The surface our antibody covers on the ribonuclease VapC is mostly helical. A run of acidic and polar side chains lines one stretch, and beside it lies a hydrophobic patch of leucine, valine and tryptophan. The structures are computer models, and every change in binding I describe is a prediction that has not been measured.

Here is the target: MNYLLDTNVVSELRKPARRADKAVRSWIAARAPADLYLSAITLLEIELGIARLSRRDGTQSDRLRSWLENDLLDVFNGRILPVDVPVARHAGRLHVPDPRPERDALIAATATAHHMTVVTRNAADFEPMQVSVTNPWL

And here is the starting design, an antibody Fv: VH: EVHLQQSGPELVKPGASVKMSCKTSGYTDATNKIHWMKQSHGKSLEWIGGISLDSGYATYNQKFKVRATLTVGRSSSTAYMDLRSLTSEDSAVYYCVRNDYYGKVYYPVWGAGTTVTVSS VL: DIVLTQSPGSLTVSLGQRATISCRASESIAYVGVQRLHWYQQKPGQSPKLLIYRASNRTFGIPARFNGSGSGTDFALTINPVEADDVATYFCQQSLDGTRTFGGGTKLEIK

Numbering is sequential along each chain, and I mark the antibody's residues as heavy or light. At the outset, light Tyr31, Val32 and Val34 cover the hydrophobic patch, around target Leu13, Pro33, Trp67 and Val75. Heavy Lys33 pairs with target Glu69, light Arg36 with target Asp71 and Asp74, and light Arg54 with Asp74 as well. Each round makes one replacement in the running best.

We begin in CDR-L3 with light L96H. This variant is likely to bind the target more avidly than the running best, here the starting design. The leucine only grazes target Asp71, and the histidine does the same. Nearby, though, light Arg36 now leans against that aspartate. A polar ring may suit these acidic surroundings better than leucine, although its own contacts hardly explain the gain. We carry light His96 forward.

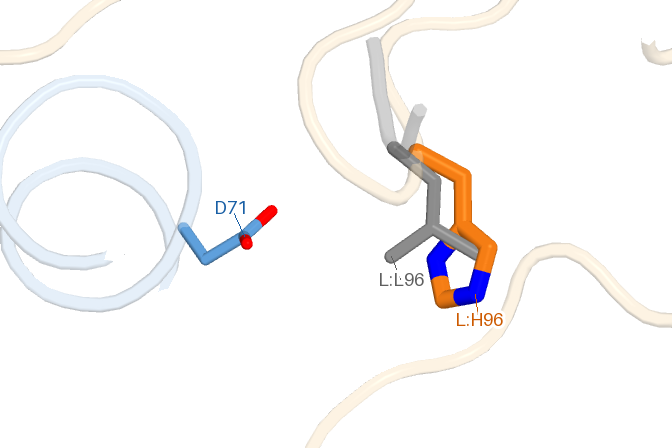
Light L96H is shown with target Asp71; in the close-ups, the old side chain is gray, the new one orange and the target's residues blue. Only one of the repeated predictions is pictured each time, with dashes for its possible hydrogen bonds; the discussion ignores those that don't recur across predictions.

Next comes heavy G103N, in CDR-H3. If I had to sum up the prediction in a word, it'd be better. The glycine brushes target Glu69, Leu73 and Asp74, while the asparagine has no lasting hold on the target. But the whole antibody shifts. Heavy Thr59 gains a hydrogen bond to target Asn70, heavy Tyr101 gains one to target Asp74, and heavy Lys33 settles against target Glu69. In exchange, heavy Val105 leaves target Asn70, and light Arg100 loses a hydrogen bond to it. I infer that the benefit comes through this reseating, perhaps because asparagine restricts the loop's shape. This replacement stays too.

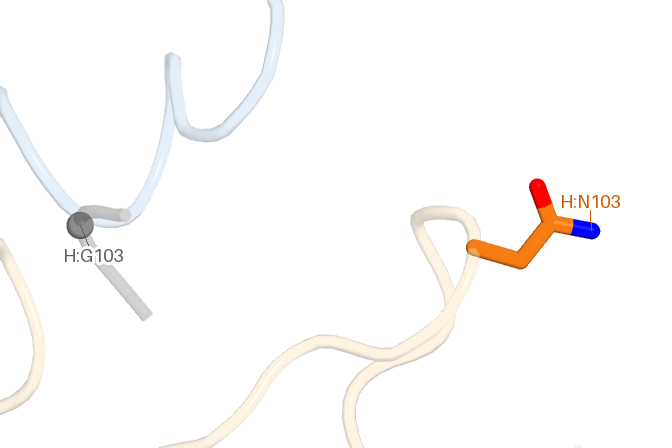
Heavy G103N is shown with the old binder laid onto the new pose, and no target residue lies close enough to be drawn.

In the same loop, we try heavy Y101E, and the modelled grip on the target loosens. The tyrosine hydrogen-bonds to target Asp74 and rests against target Asn77. Glutamate loses the bond and only skims the asparagine. The contacts just gained by heavy Lys33 and Thr59 also go, though others appear. A carboxylate is a poor partner for an aspartate, which plausibly accounts for the loss. We keep the tyrosine.

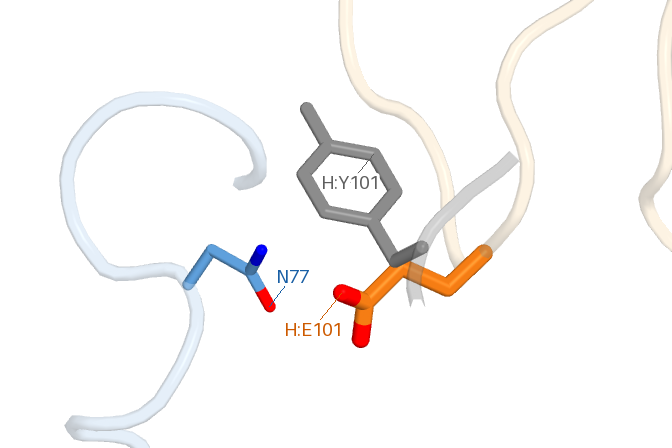
Heavy Y101E is shown with target Asn77, the old binder laid onto the new pose.

Now to CDR-L1 and light Y31V. Checked in silico, it looks like a major downgrade. In the running best, the tyrosine nestles among target Leu13, Trp67, Leu72 and Val75, hydrogen-bonding to Trp67 and to the backbone of target Val10. Valine retains only the contact with Val75. It is hydrophobic, but apparently much too short to fill the space the ring occupies, so we drop it.

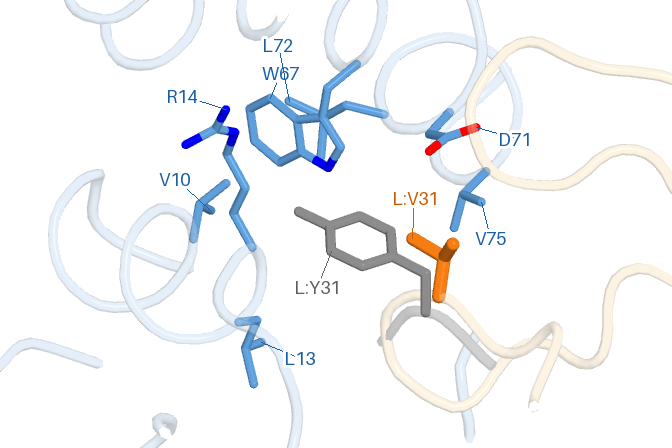
Light Y31V is shown with target Val10, Leu13, Arg14, Trp67, Asp71, Leu72 and Val75.

We return to CDR-L3 for light H96R. This variant is likely to bind far less avidly than the running best. Like histidine, the arginine only grazes target Asp71, and it forms no salt bridge. Meanwhile heavy Lys33 loses its close fit against target Glu69, and heavy Tyr101 its bond to target Asp74. Target Arg14 and Lys15 are nearby, so a long, positive side chain may be unwelcome despite the aspartate. Histidine remains.

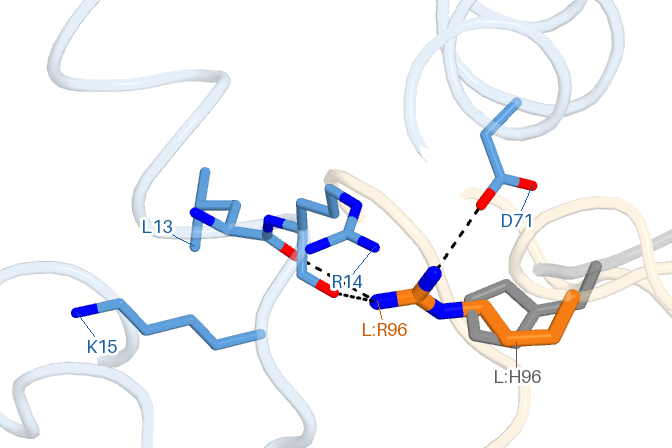
Light H96R is shown with target Leu13, Arg14, Lys15 and Asp71.

Further along that loop is light G98T. My short summary of this prediction would be much worse. The glycine uses its backbone to hydrogen-bond to target Asn70 and Asp71. Threonine loses those bonds, keeping only a faint touch on target Ser66 and Asn70. Across the interface, heavy Thr59 and Tyr101 lose their hydrogen bonds too. The loop probably needs glycine's small size or backbone freedom to sit properly against the helix, and we leave it in place.

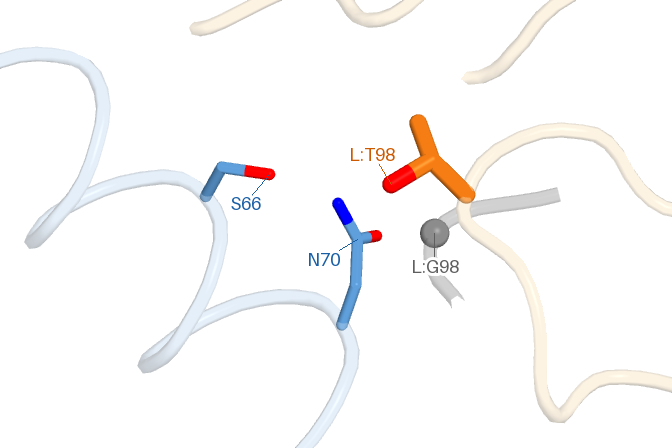
Light G98T is shown with target Ser66 and Asn70, the old binder laid onto the new pose.

Back in CDR-L1, the replacement is light G33F, and the predicted grip loosens sharply. The glycine just reaches target Ile28 and Pro33, whereas phenylalanine lies against target Arg25, Ile28 and Ala29. That added contact does not explain the result. The ring may strain a loop that relies on glycine's flexibility, but that is a guess. The glycine stays.

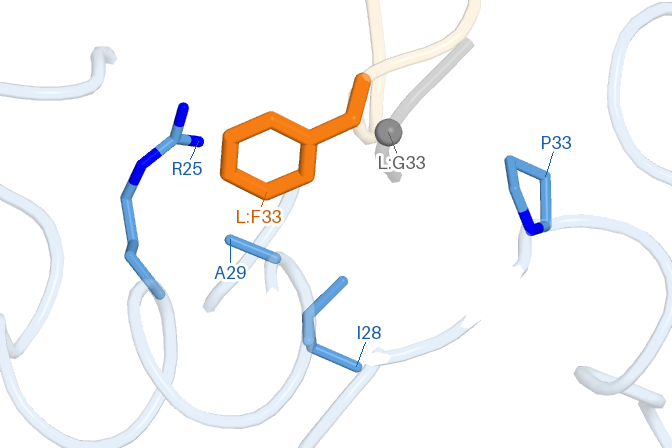
Light G33F is shown with target Arg25, Ile28, Ala29 and Pro33.

Over in CDR-H1 we have heavy D29F, which the computation marks as a downgrade. The aspartate brushes target Asn77, and the phenylalanine finds no stable partner on the target. Heavy Tyr101 also loses its bond to target Asp74. The cost may therefore be indirect, with the bulky ring unsettling the neighbouring loop. We don't take it forward.

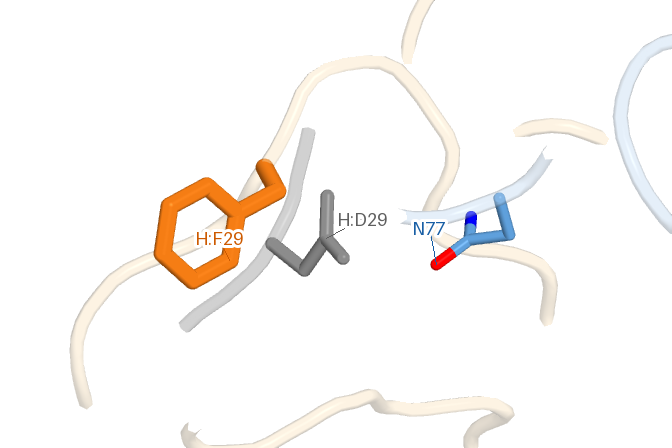
Heavy D29F is shown with target Asn77.

Next is light R36K, in CDR-L1. The variant is expected to bind far less avidly than the running best. Yet lysine reproduces the arginine's contacts: salt bridges with target Asp71 and Asp74, a hydrogen bond to the backbone of target Asn70, and a fit against target Val75. CDR-L3 even picks up hydrogen bonds. The contacts offer no explanation, though arginine's broad, flat guanidinium may bridge these partners with better geometry. We keep arginine.

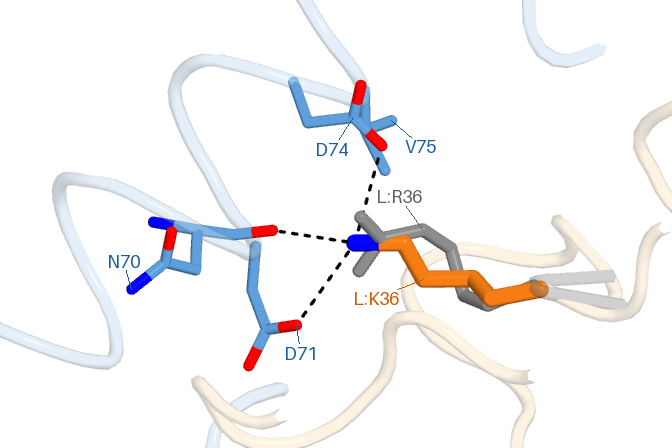
Light R36K is shown with target Asn70, Asp71, Asp74 and Val75.

In the same loop comes light Y31F. In a word, the prediction is better. Removing the hydroxyl gives up the hydrogen bonds to target Val10 and Trp67. The ring still sits among target Leu13, Trp67, Leu72 and Val75, and now meets target Asp71 too, while light Val34 slips off Val75. Set beside the valine result, this suggests that the ring is what matters, and that a hydroxyl in such greasy surroundings does not repay the cost of shedding its water. Light Phe31 joins the running best.

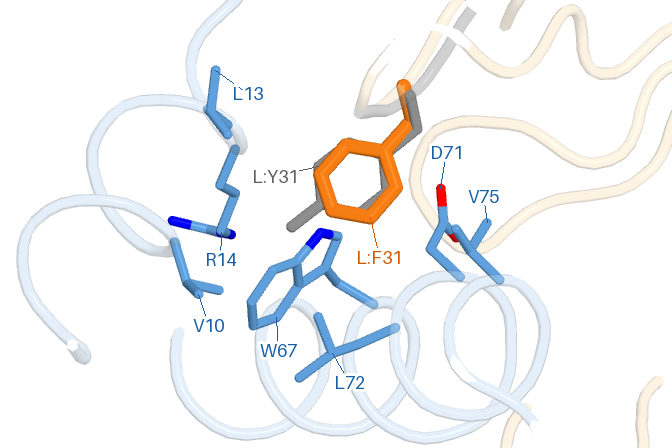
Light Y31F is shown with target Val10, Leu13, Arg14, Trp67, Asp71, Leu72 and Val75.

We move to CDR-H2 for heavy Y57I, and the computed grip neither tightens nor loosens. Both tyrosine and isoleucine lie against target Arg65 and Glu69. Here an aliphatic side chain seems able to cover the same surface as a ring. With no gain, the tyrosine stays.

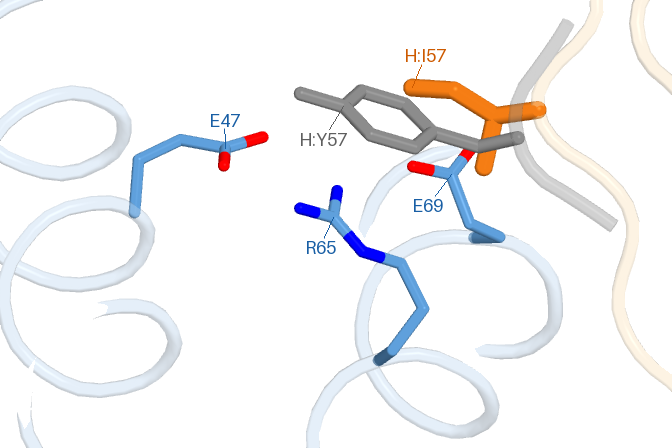
Heavy Y57I is shown with target Glu47, Arg65 and Glu69.

Then there is heavy Y106L, in CDR-H3. Checked in silico, it looks like a wash. Neither side chain engages the target consistently, which is probably why the exchange matters so little. The running best is unchanged.

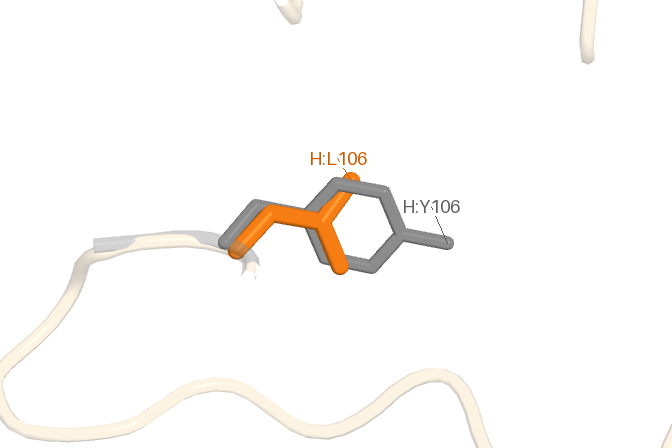
Heavy Y106L is shown, with no target residue near enough to be drawn.

We revisit CDR-L3 with light G98S. This variant is likely to bind much less avidly than the running best. Serine keeps the backbone bond to target Asp71, adds a side-chain bond to it, and bonds to the backbone of target Ser66. But the backbone bond to target Asn70 goes. Although some contacts form elsewhere, heavy Thr59 comes away from target Arg65 and Glu69, and heavy Lys65 loses its salt bridge with target Asp62. As with threonine, a side chain here seems to disturb how the heavy chain sits. Glycine remains.

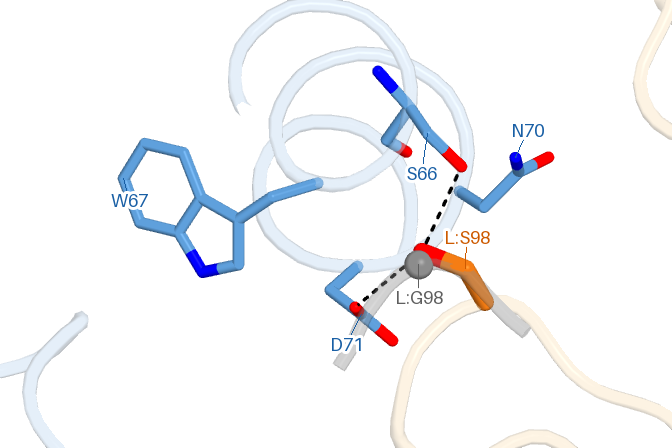
Light G98S is shown with target Ser66, Trp67, Asn70 and Asp71.

At the base of CDR-H3 we try heavy N99I. My word for this prediction would be neutral. The asparagine makes no persistent contact with the target. Isoleucine just reaches target Asp74, and heavy Tyr101 now rests against that residue too. A hydrophobic touch on a carboxylate presumably offers little, and we keep the asparagine.

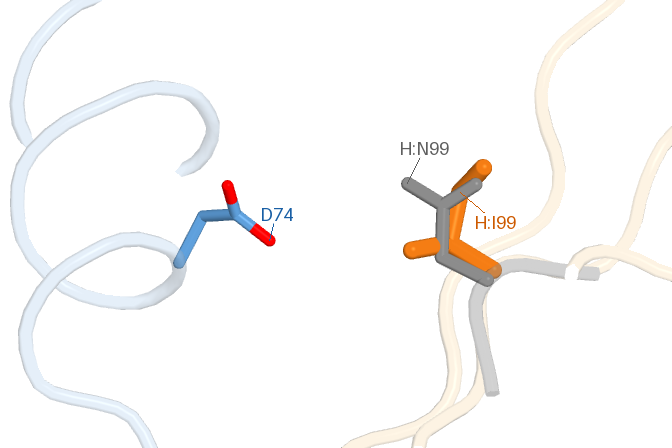
Heavy N99I is shown with target Asp74.

In CDR-H1, the replacement is heavy T31S, and the modelled grip stays about the same. Threonine has no regular partner on the target, while serine hydrogen-bonds to target Asn77. A bond at the rim may do little more than replace one to water. We stay with threonine.

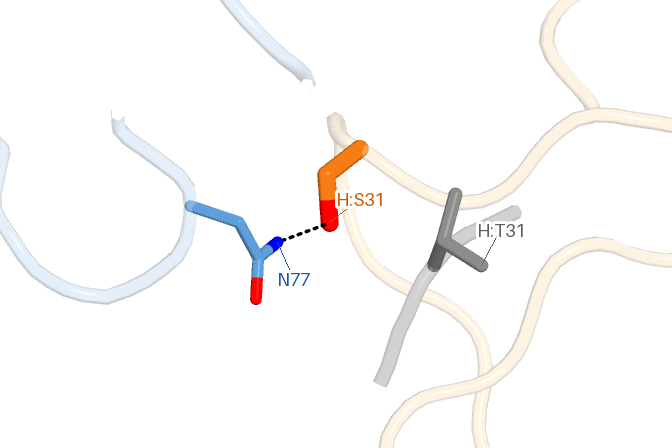
Heavy T31S is shown with target Asn77, the old binder laid onto the new pose.

Now take light S95V, in CDR-L3. By computation, it comes out about even. The serine brushes target Asn70 and Asp71, and valine sits more fully against Asn70. Light Arg36 regains a salt bridge with Asp71, but light Gly98 loses its bond to Asn70, and light Arg100 trades its hold on that residue for a different hydrogen bond. The gains and losses appear to cancel, so serine stays.

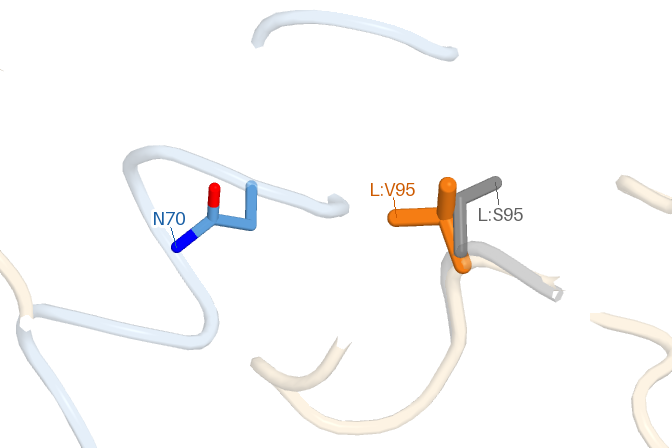
Light S95V is shown with target Asn70.

The best design overall is therefore light L96H + heavy G103N + light Y31F. Its interface is modelled with confidence, and it is predicted to bind far better than the start.

Here is its sequence: VH: EVHLQQSGPELVKPGASVKMSCKTSGYTDATNKIHWMKQSHGKSLEWIGGISLDSGYATYNQKFKVRATLTVGRSSSTAYMDLRSLTSEDSAVYYCVRNDYYNKVYYPVWGAGTTVTVSS VL: DIVLTQSPGSLTVSLGQRATISCRASESIAFVGVQRLHWYQQKPGQSPKLLIYRASNRTFGIPARFNGSGSGTDFALTINPVEADDVATYFCQQSHDGTRTFGGGTKLEIK

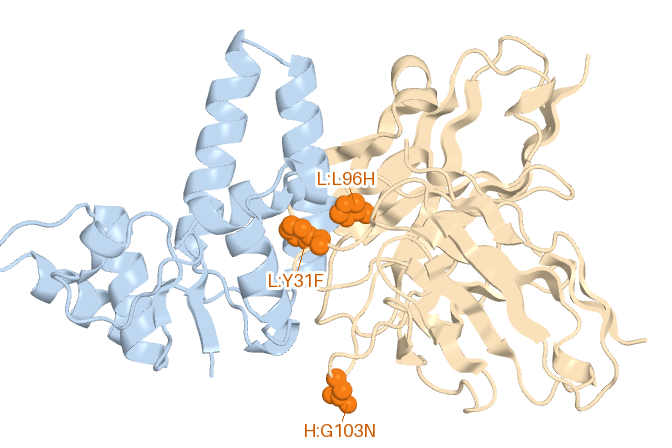
The whole final complex is shown with the target in pale blue, the binder in pale orange and the side chains that differ from the start as orange spheres.

So what does this target want from a binder? For its hydrophobic patch of Leu13, Trp67, Leu72 and Val75, the predictions favor an aromatic ring at light 31, with phenylalanine ahead of tyrosine and valine far behind. For target Asn70, Asp71 and Asp74, they favor arginine at light 36, glycine at light 98 to present its backbone, and tyrosine at heavy 101 as a hydrogen-bond donor. Salt bridges from light Arg54, heavy Lys33 and heavy Lys65 to target Asp74, Glu69 and Asp62, respectively, complete the modelled interface, though those positions were not varied. Histidine at light 96 and asparagine at heavy 103 are favored too, apparently through their effects on other residues.

The predictions argue against a side chain at light 98, phenylalanine at light 33 or heavy 29, and glutamate at heavy 101. Nor is positive charge enough on this acidic surface, since lysine at light 36 and arginine at light 96 are both strongly disfavored. Heavy 31, 57, 99 and 106 and light 95 tolerate the replacements tried, without gain. What the predictions favor most is a well-filled hydrophobic patch and loops that sit undisturbed against the helix.